Minibinder mutations against a Myrtoideae ubiquitin-like protein

An isoleucine in a loop near the target's N terminus is the landmark of this site, with two helices of the starting binder gathered around it. The target is a ubiquitin-like domain-containing protein from Myrtoideae, possibly one domain of it, and the binder has 92 residues. All structures and outcomes here come from computation, not from experiment.

Target sequence: MAAPITSIGTERIDVRVRGQDDRILYFKINRTARLSRLFNIYCERRQLDVQTVQFLYEGNRITGNQTPQALGLEDGAELCAFVHQTGGGRQQHGHPISR

Starting binder: SKEDRRMRAELISYLEKLYEKHIIAAGDKKKAKEFKSIFKKFKKAVKDPGKYEESLKNVRQLAELMGLTESEVEKLAQLYNDLNIDPWPLNQ

Predicted structure:
Amino acid sequence: MAAPITSIGTERIDVRVRGQDDRILYFKINRTARLSRLFNIYCERRQLDVQTVQFLYEGNRITGNQTPQALGLEDGAELCAFVHQTGGGRQQHGHPISR
Amino acid sequence: SKEDRRMRAELISYLEKLYEKHIIAAGDKKKAKEFKSIFKKFKKAVKDPGKYEESLKNVRQLAELMGLTESEVEKLAQLYNDLNIDPWPLNQ
């Protein structure tokens, strides 16, 4: 009576997120997971405020309440991250330090 | 993050419930000792993104030790898989 143990750690798709600077982060995400989890992790890795970033799939805005399953994302799907603020103003590390 | 801590707690709580159901209820002291040893390693590994393969090995060992039903394996997989949204290149 062995359970299918190999189902632990499977049933994910590969999703990549490309920023405006062409940096790409890769994620494995369950098809039923809310995309807000992916958005938050992406922004933490890129040191961005998630409220300043829009996420697009095939040119359409997507939101954190949606799932890969609801959007019909397939393995290898590419999302784009667009930061509302462009140009100077990039932060180096952590909270700004008065110079 | 706060969300990561909450999701880890939910997974840990479910493993504890399964432990009570399958090992404690059976009174199997040898399996209880074995579970505690692996579970301690799992709790440390699951916090560390660099130890994904170790955490996966540990949780599979726990599932095998407890002899979980198919539905229990499915739920455990769901909880574990949701927690491990993995920025894959950063885990090498």

The isoleucine is the target's I8, and binder helices 3 and 4 surround it. Binder helix 1 faces the target's R37, while the binder's tail runs along the target strand containing Y26 and K28. Each mutant is compared with the parent sequence, meaning the best design up to that point.

The D4Y/L90P mutant should bind more tightly than the parent sequence. In helix 1, D4 forms a salt bridge with target R37, whereas Y4 rests against that arginine. Tail position 90 has no lasting contact before or after, though proline may stiffen the tail. Elsewhere, binder E3 gains a hydrogen bond to target N40, binder R60 touches I8, and binder D86 pairs with target R12. Neither mutation can be credited alone, and both are carried forward.

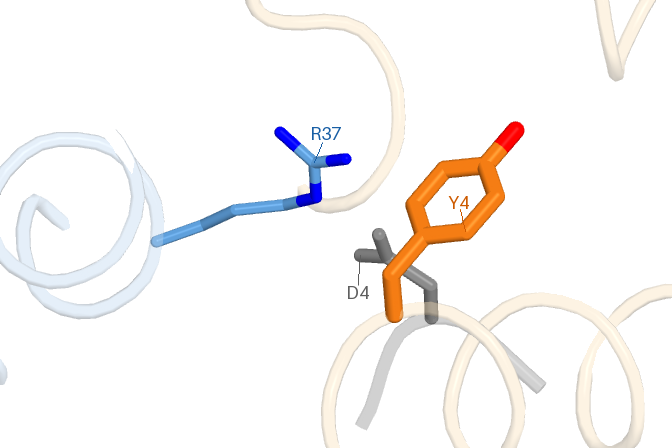
D4Y beside target R37, with the old side chain in gray, the new one in orange and target residues in blue. In every panel, a dashed line is a polar contact in that particular model; the text counts only contacts that most of the models share.

In silico, the affinity of E64Q is on par with the parent sequence. Binder E64, in helix 3, lies against target I5, which the neutral glutamine only grazes. Binder R60 also loses contact with I8, and binder I85 with R37, at no evident cost. E64 stays.

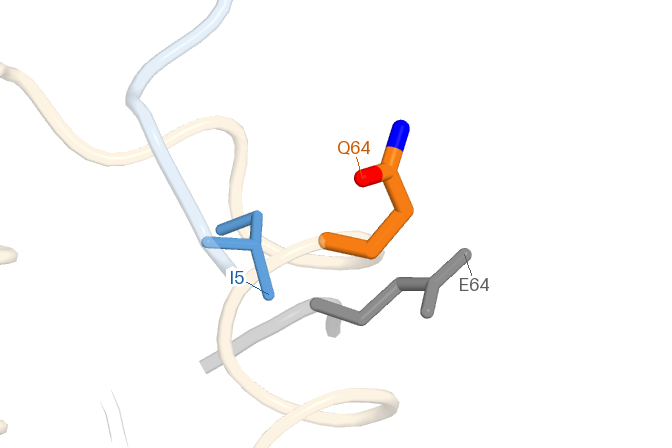
E64Q with target I5.

If E64M is introduced, the predicted verdict for binding is no change. Methionine keeps the contact with target I5. Binder A63 loses its own contact with I5, and binder P90 gains a backbone hydrogen bond to target R45. Charged, polar and hydrophobic residues fare alike at 64, suggesting that it contributes little. The mutation is not kept.

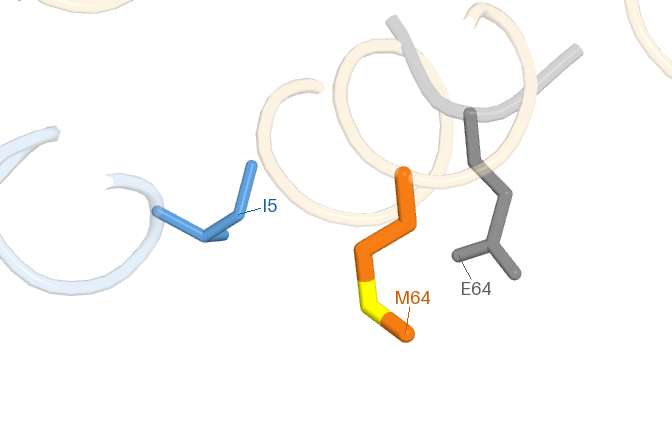
E64M with target I5.

Y52L/L83I against the parent sequence: the modelled advantage in binding goes to the parent. Y52, in helix 3, leans on target R12, and L83, in helix 4, makes a backbone hydrogen bond to target R37. The mutant cannot be placed reliably, so its contacts are unknown. Losing the ring or branching the helical side chain could be responsible. Both mutations are dropped.

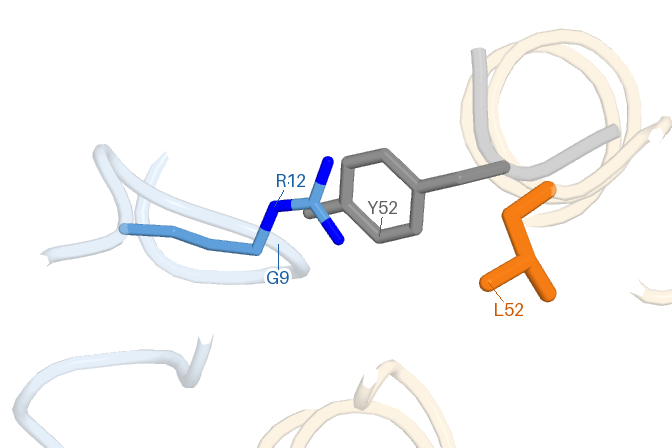
Y52L with target G9 and R12.

With D86L, the complex is expected to form as readily as before. This tail residue gives up its salt bridge to target R12, but keeps the backbone hydrogen bond with target K28 and adds side-chain contact there. Binder D82 also loses packing against target R34. The new contact may offset the losses, or the backbone pairing may be what counts. D86 remains.

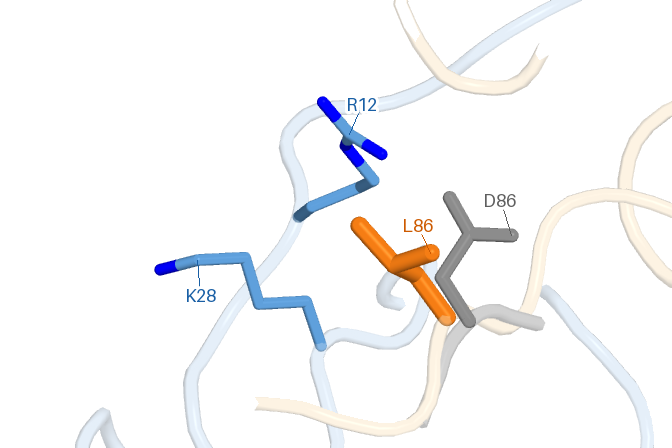
D86L with target R12 and K28.

The A77G mutant should bind about as well as the parent sequence. The A77 methyl group in helix 4 touches target I8, while glycine hardly reaches it, and binder N81 loses a hydrogen bond to the backbone of target S7. The other residues around I8 may cover it well enough. Alanine is retained.

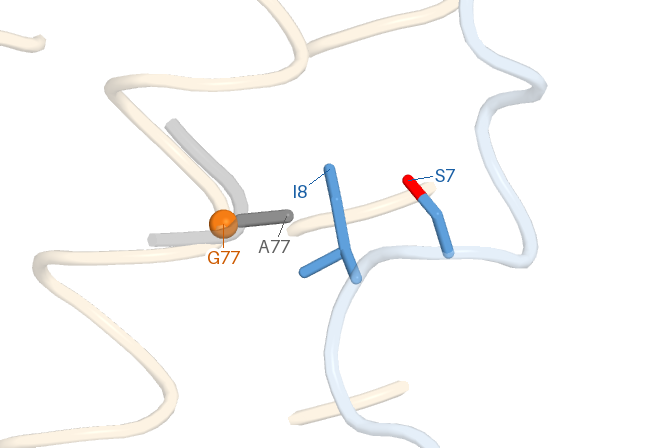
A77G with target S7 and I8.

Computed affinity for S1R declines relative to the parent sequence. The binder's N-terminal serine only brushes target E44, and the mutant has no dependable binding pose. So slight a contact does not explain the result, although an arginine near target R45 might be repelled. S1 stays.

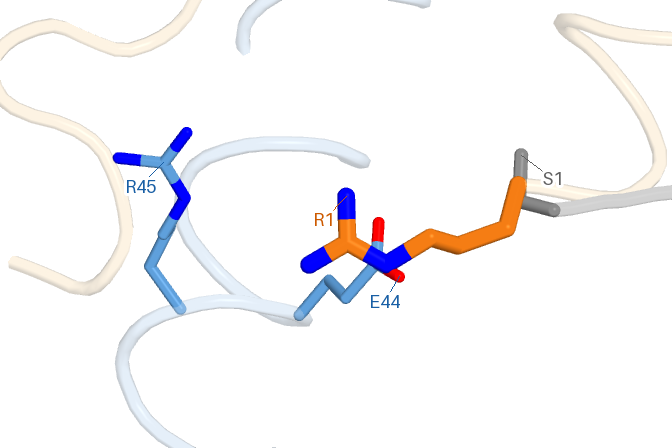
S1R overlaid on the parent's pose, with target E44 and R45.

If D82Y and Q92S are introduced, the prediction is impaired binding. D82, in helix 4, lies against target R34, pairs with its charge and hydrogen bonds to its backbone. The C-terminal Q92 touches target L25 and Y26 and bonds to the Y26 backbone. Tyrosine lacks the charge and serine the reach, so either could matter, but the mutant's placement is too uncertain to tell. Neither is kept.

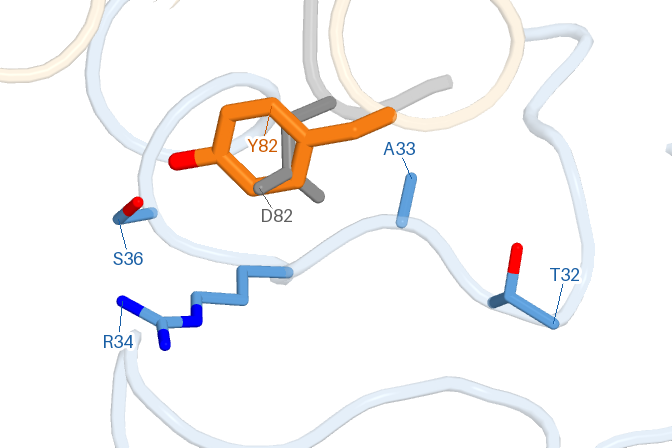
D82Y with target T32, A33, R34 and S36.

N81D against the parent sequence: the predicted advantage in binding goes to the mutant. Like asparagine, aspartate at this helix 4 position hydrogen bonds to target T32 and the G9 backbone and touches N30. It loses a bond to the target's S7 backbone and gains contact with A33, while binder P90 picks up a backbone bond to R45. A negative charge in nearly the same shape plausibly suits this arginine-rich face. N81D joins the parent sequence.

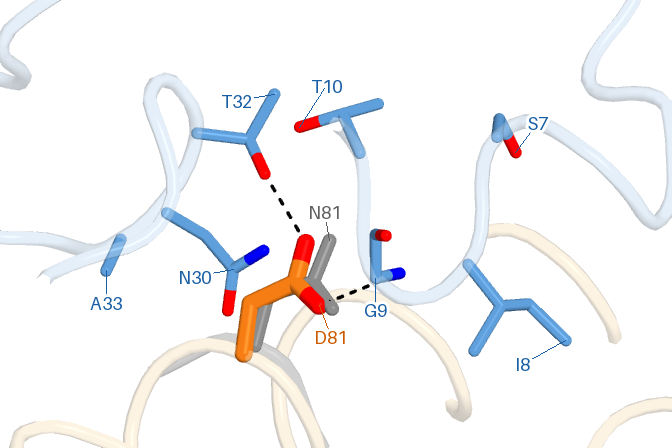
N81D with target S7, I8, G9, T10, N30, T32 and A33.

With E3S/L76Y, the complex is expected to form far less readily. E3, in helix 1, touches target R37 and N40 and hydrogen bonds to N40, while L76, in helix 4, sits against target I8. No trustworthy pose emerges. Serine may be too short, tyrosine may crowd I8, or both. The pair is discarded.

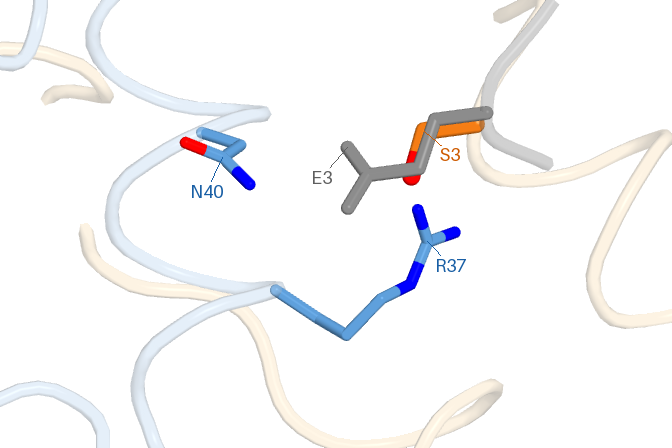
E3S overlaid on the parent's pose, with target R37 and N40.

The A63I mutant should bind more tightly than the parent sequence. From helix 3, alanine scarcely reaches target I5 and I8, whereas isoleucine packs against I8, probably filling spare room beside it. Binder N84 gains a backbone bond to target R12, and binder Q92 touches Y26. Binder Y52 and R60 lose hydrogen bonds to target N30 and the T6 backbone, respectively, and binder V73 leaves I8. A63I is carried forward.

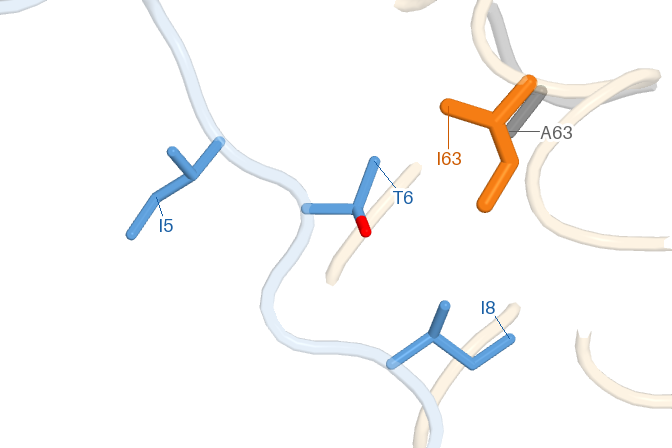
A63I with target I5, T6 and I8.

In silico, the affinity of D81E/D82M falls far below that of the parent sequence. The two aspartates engage the target stretch from N30 to R34, and the mutant has no reliable placement. Glutamate keeps the charge at 81 but may be too long for the T32 hydrogen bond, and methionine cannot make the R34 salt bridge. Both aspartates stay.

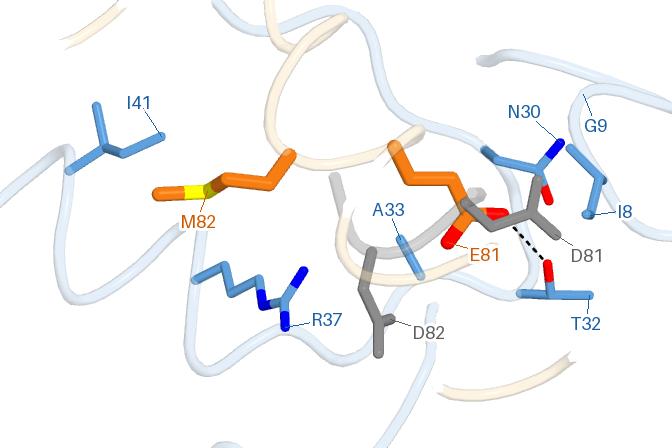
D81E and D82M with target I8, G9, N30, T32, A33, R37 and I41.

If V59T and D82W are introduced, the predicted verdict is severely impaired binding. Threonine puts a hydroxyl where V59, in helix 3, meets target I8, and tryptophan removes the charge facing target R34. The resulting pose is unresolved. Replacing D82 with tyrosine, methionine or tryptophan accompanies a loss each time, which points to the aspartate, though a second mutation is always present. Neither change is kept.

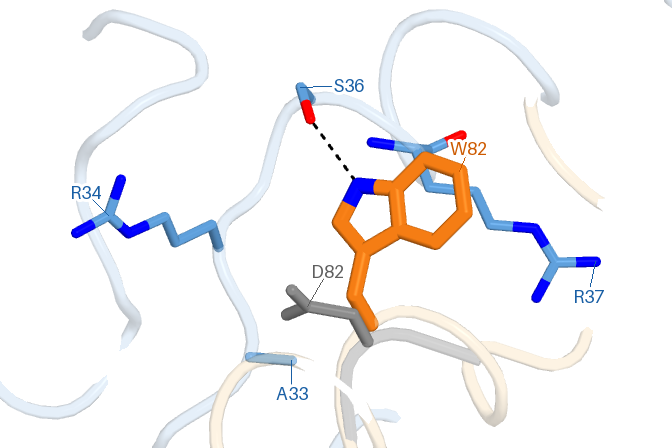
D82W with target A33, R34, S36 and R37.

N84L against the parent sequence: the computed advantage in binding lies with the mutant. At the start of the tail, both residues make the same backbone hydrogen bond to target R12, and binder I85 loses packing against R37. The contacts do not account for the gain. N84L enters the parent sequence.

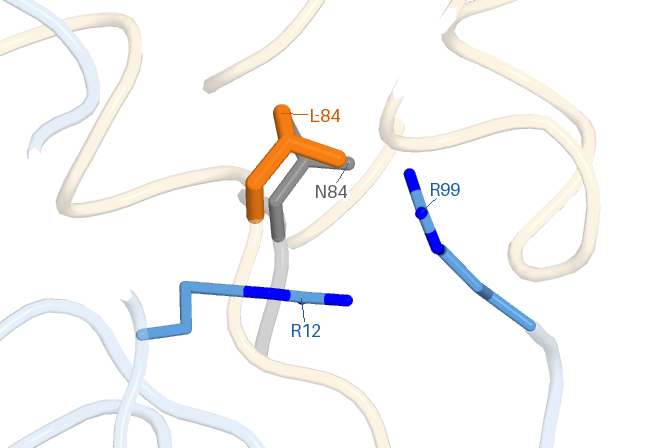
N84L with target R12 and R99.

With S71E, the complex is predicted to form as readily as before. Neither residue makes lasting contact with the target from this spot in helix 4, and the only addition is binder L56 touching I8. The charge is probably too remote to matter. S71 remains.

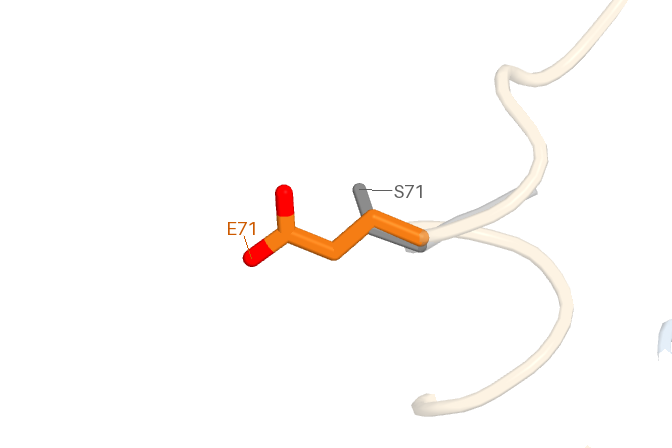
S71E, with no target residue close enough to be drawn.

The Y4W/L84W mutant should bind far less tightly than the parent sequence. In the parent, Y4 now only skims target R37, and L84 holds its backbone bond to target R12. The mutant cannot be positioned with confidence. Tryptophan may be too bulky at either position, and both mutations are dropped.

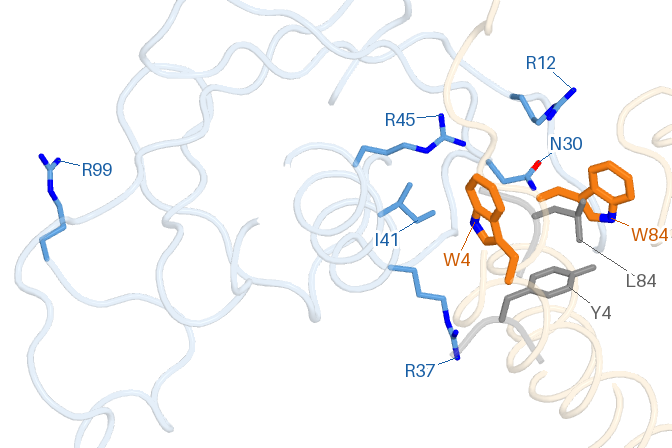
L84W and Y4W with target R12, N30, R37, I41, R45 and R99.

Modelled affinity for Y52I drops sharply relative to the parent sequence. The tyrosine lies against target R12, and with isoleucine no convincing pose is found. This mutation stands alone, and it agrees with the earlier mutant containing Y52L. A flat aromatic ring likely suits the arginine, or supports the binder's fold, in a way these aliphatic side chains cannot. Y52 stays.

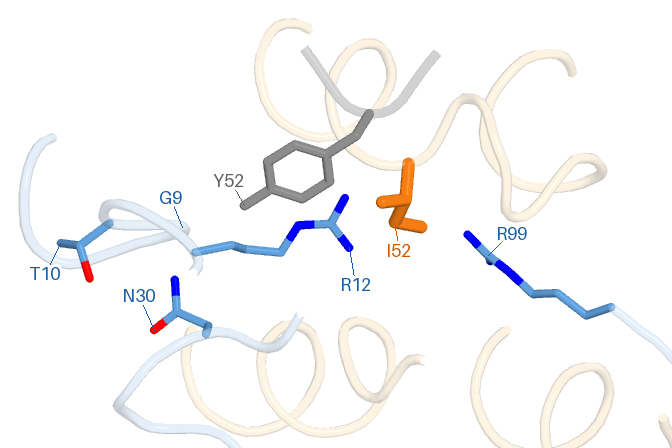
Y52I overlaid on the parent's pose, with target G9, T10, R12, N30 and R99.

If R5E and I85V are introduced, the prediction is improved binding. Position 5, in helix 1, has no lasting target contact either way. In the tail, I85 touches target I29, A33 and L38 and makes a backbone bond to R37. V85 gives up A33 and that bond, and nestles among I29, R37, L38 and I41. Binder E3 trades packing against R37 for a salt bridge. A better fit at 85, a more negative binder, or both may explain the gain. Both mutations are carried forward.

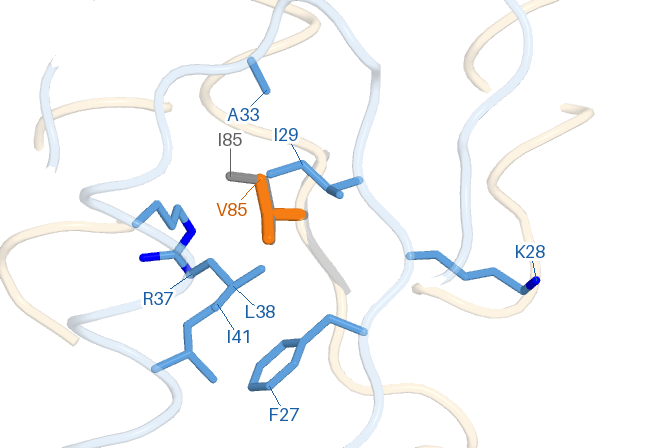
I85V with target F27, K28, I29, A33, R37, L38 and I41.

L68Q against the parent sequence: the parent has a large predicted advantage in binding. L68, in the loop between helices 3 and 4, makes only glancing contact with target A2 and A3, and glutamine makes no lasting contact. Binder L56 gains contact with I8, and binder L83 a backbone bond to R37, so the contacts explain little. Leucine may help hold the helices together, and it is retained.

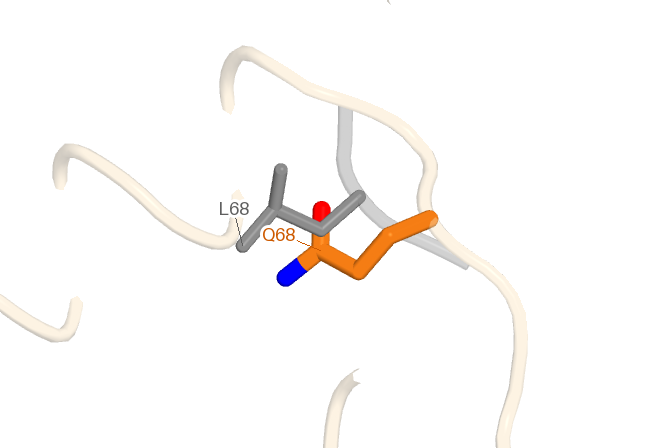
L68Q, with no target residue close enough to be drawn.

The best design overall carries D4Y, R5E, A63I, N81D, N84L, I85V and L90P. It is predicted to bind far better than the starting binder, and its interface is modelled with confidence.

Final binder: SKEYERMRAELISYLEKLYEKHIIAAGDKKKAKEFKSIFKKFKKAVKDPGKYEESLKNVRQLIELMGLTESEVEKLAQLYDDLLVDPWPPNQ

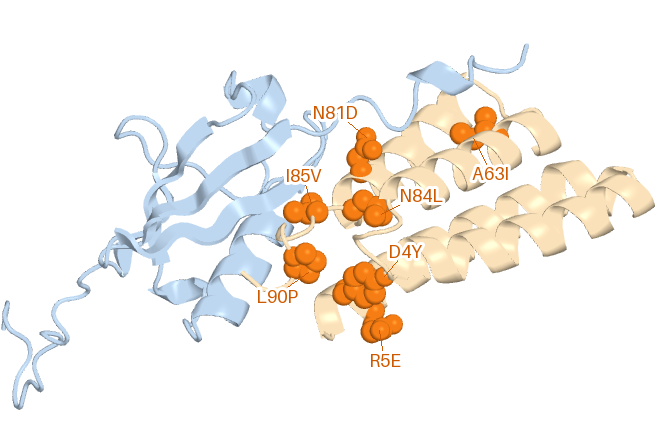
The final complex, with the target in pale blue, the binder in pale orange and side chains that differ from the start as orange spheres.

The predictions favor a hydrophobic surround for target I8, supplied by binder V59, I63, A77 and Y80, with isoleucine preferred to alanine at 63. They favor short acidic side chains at binder 81 and 82, facing target T32 and R34, and tyrosine at 52 against target R12. In the best design, binder E3, Y4 and M7 meet target R37, V85 fills the patch formed by target I29, L38 and I41, and binder D86 and W88 pair their backbones with target K28 and Y26. Leucine is favored at binder 68 and 84 for reasons the contacts leave open, while 64, 71, 77 and 86 tolerate the substitutions tried.

The predictions argue against arginine at binder position 1, isoleucine at 52 and glutamine at 68. On evidence from double mutants only, they also discourage replacing D82, lengthening D81, shortening E3, making 59 polar, or placing larger aromatic residues at 4, 76 or 84.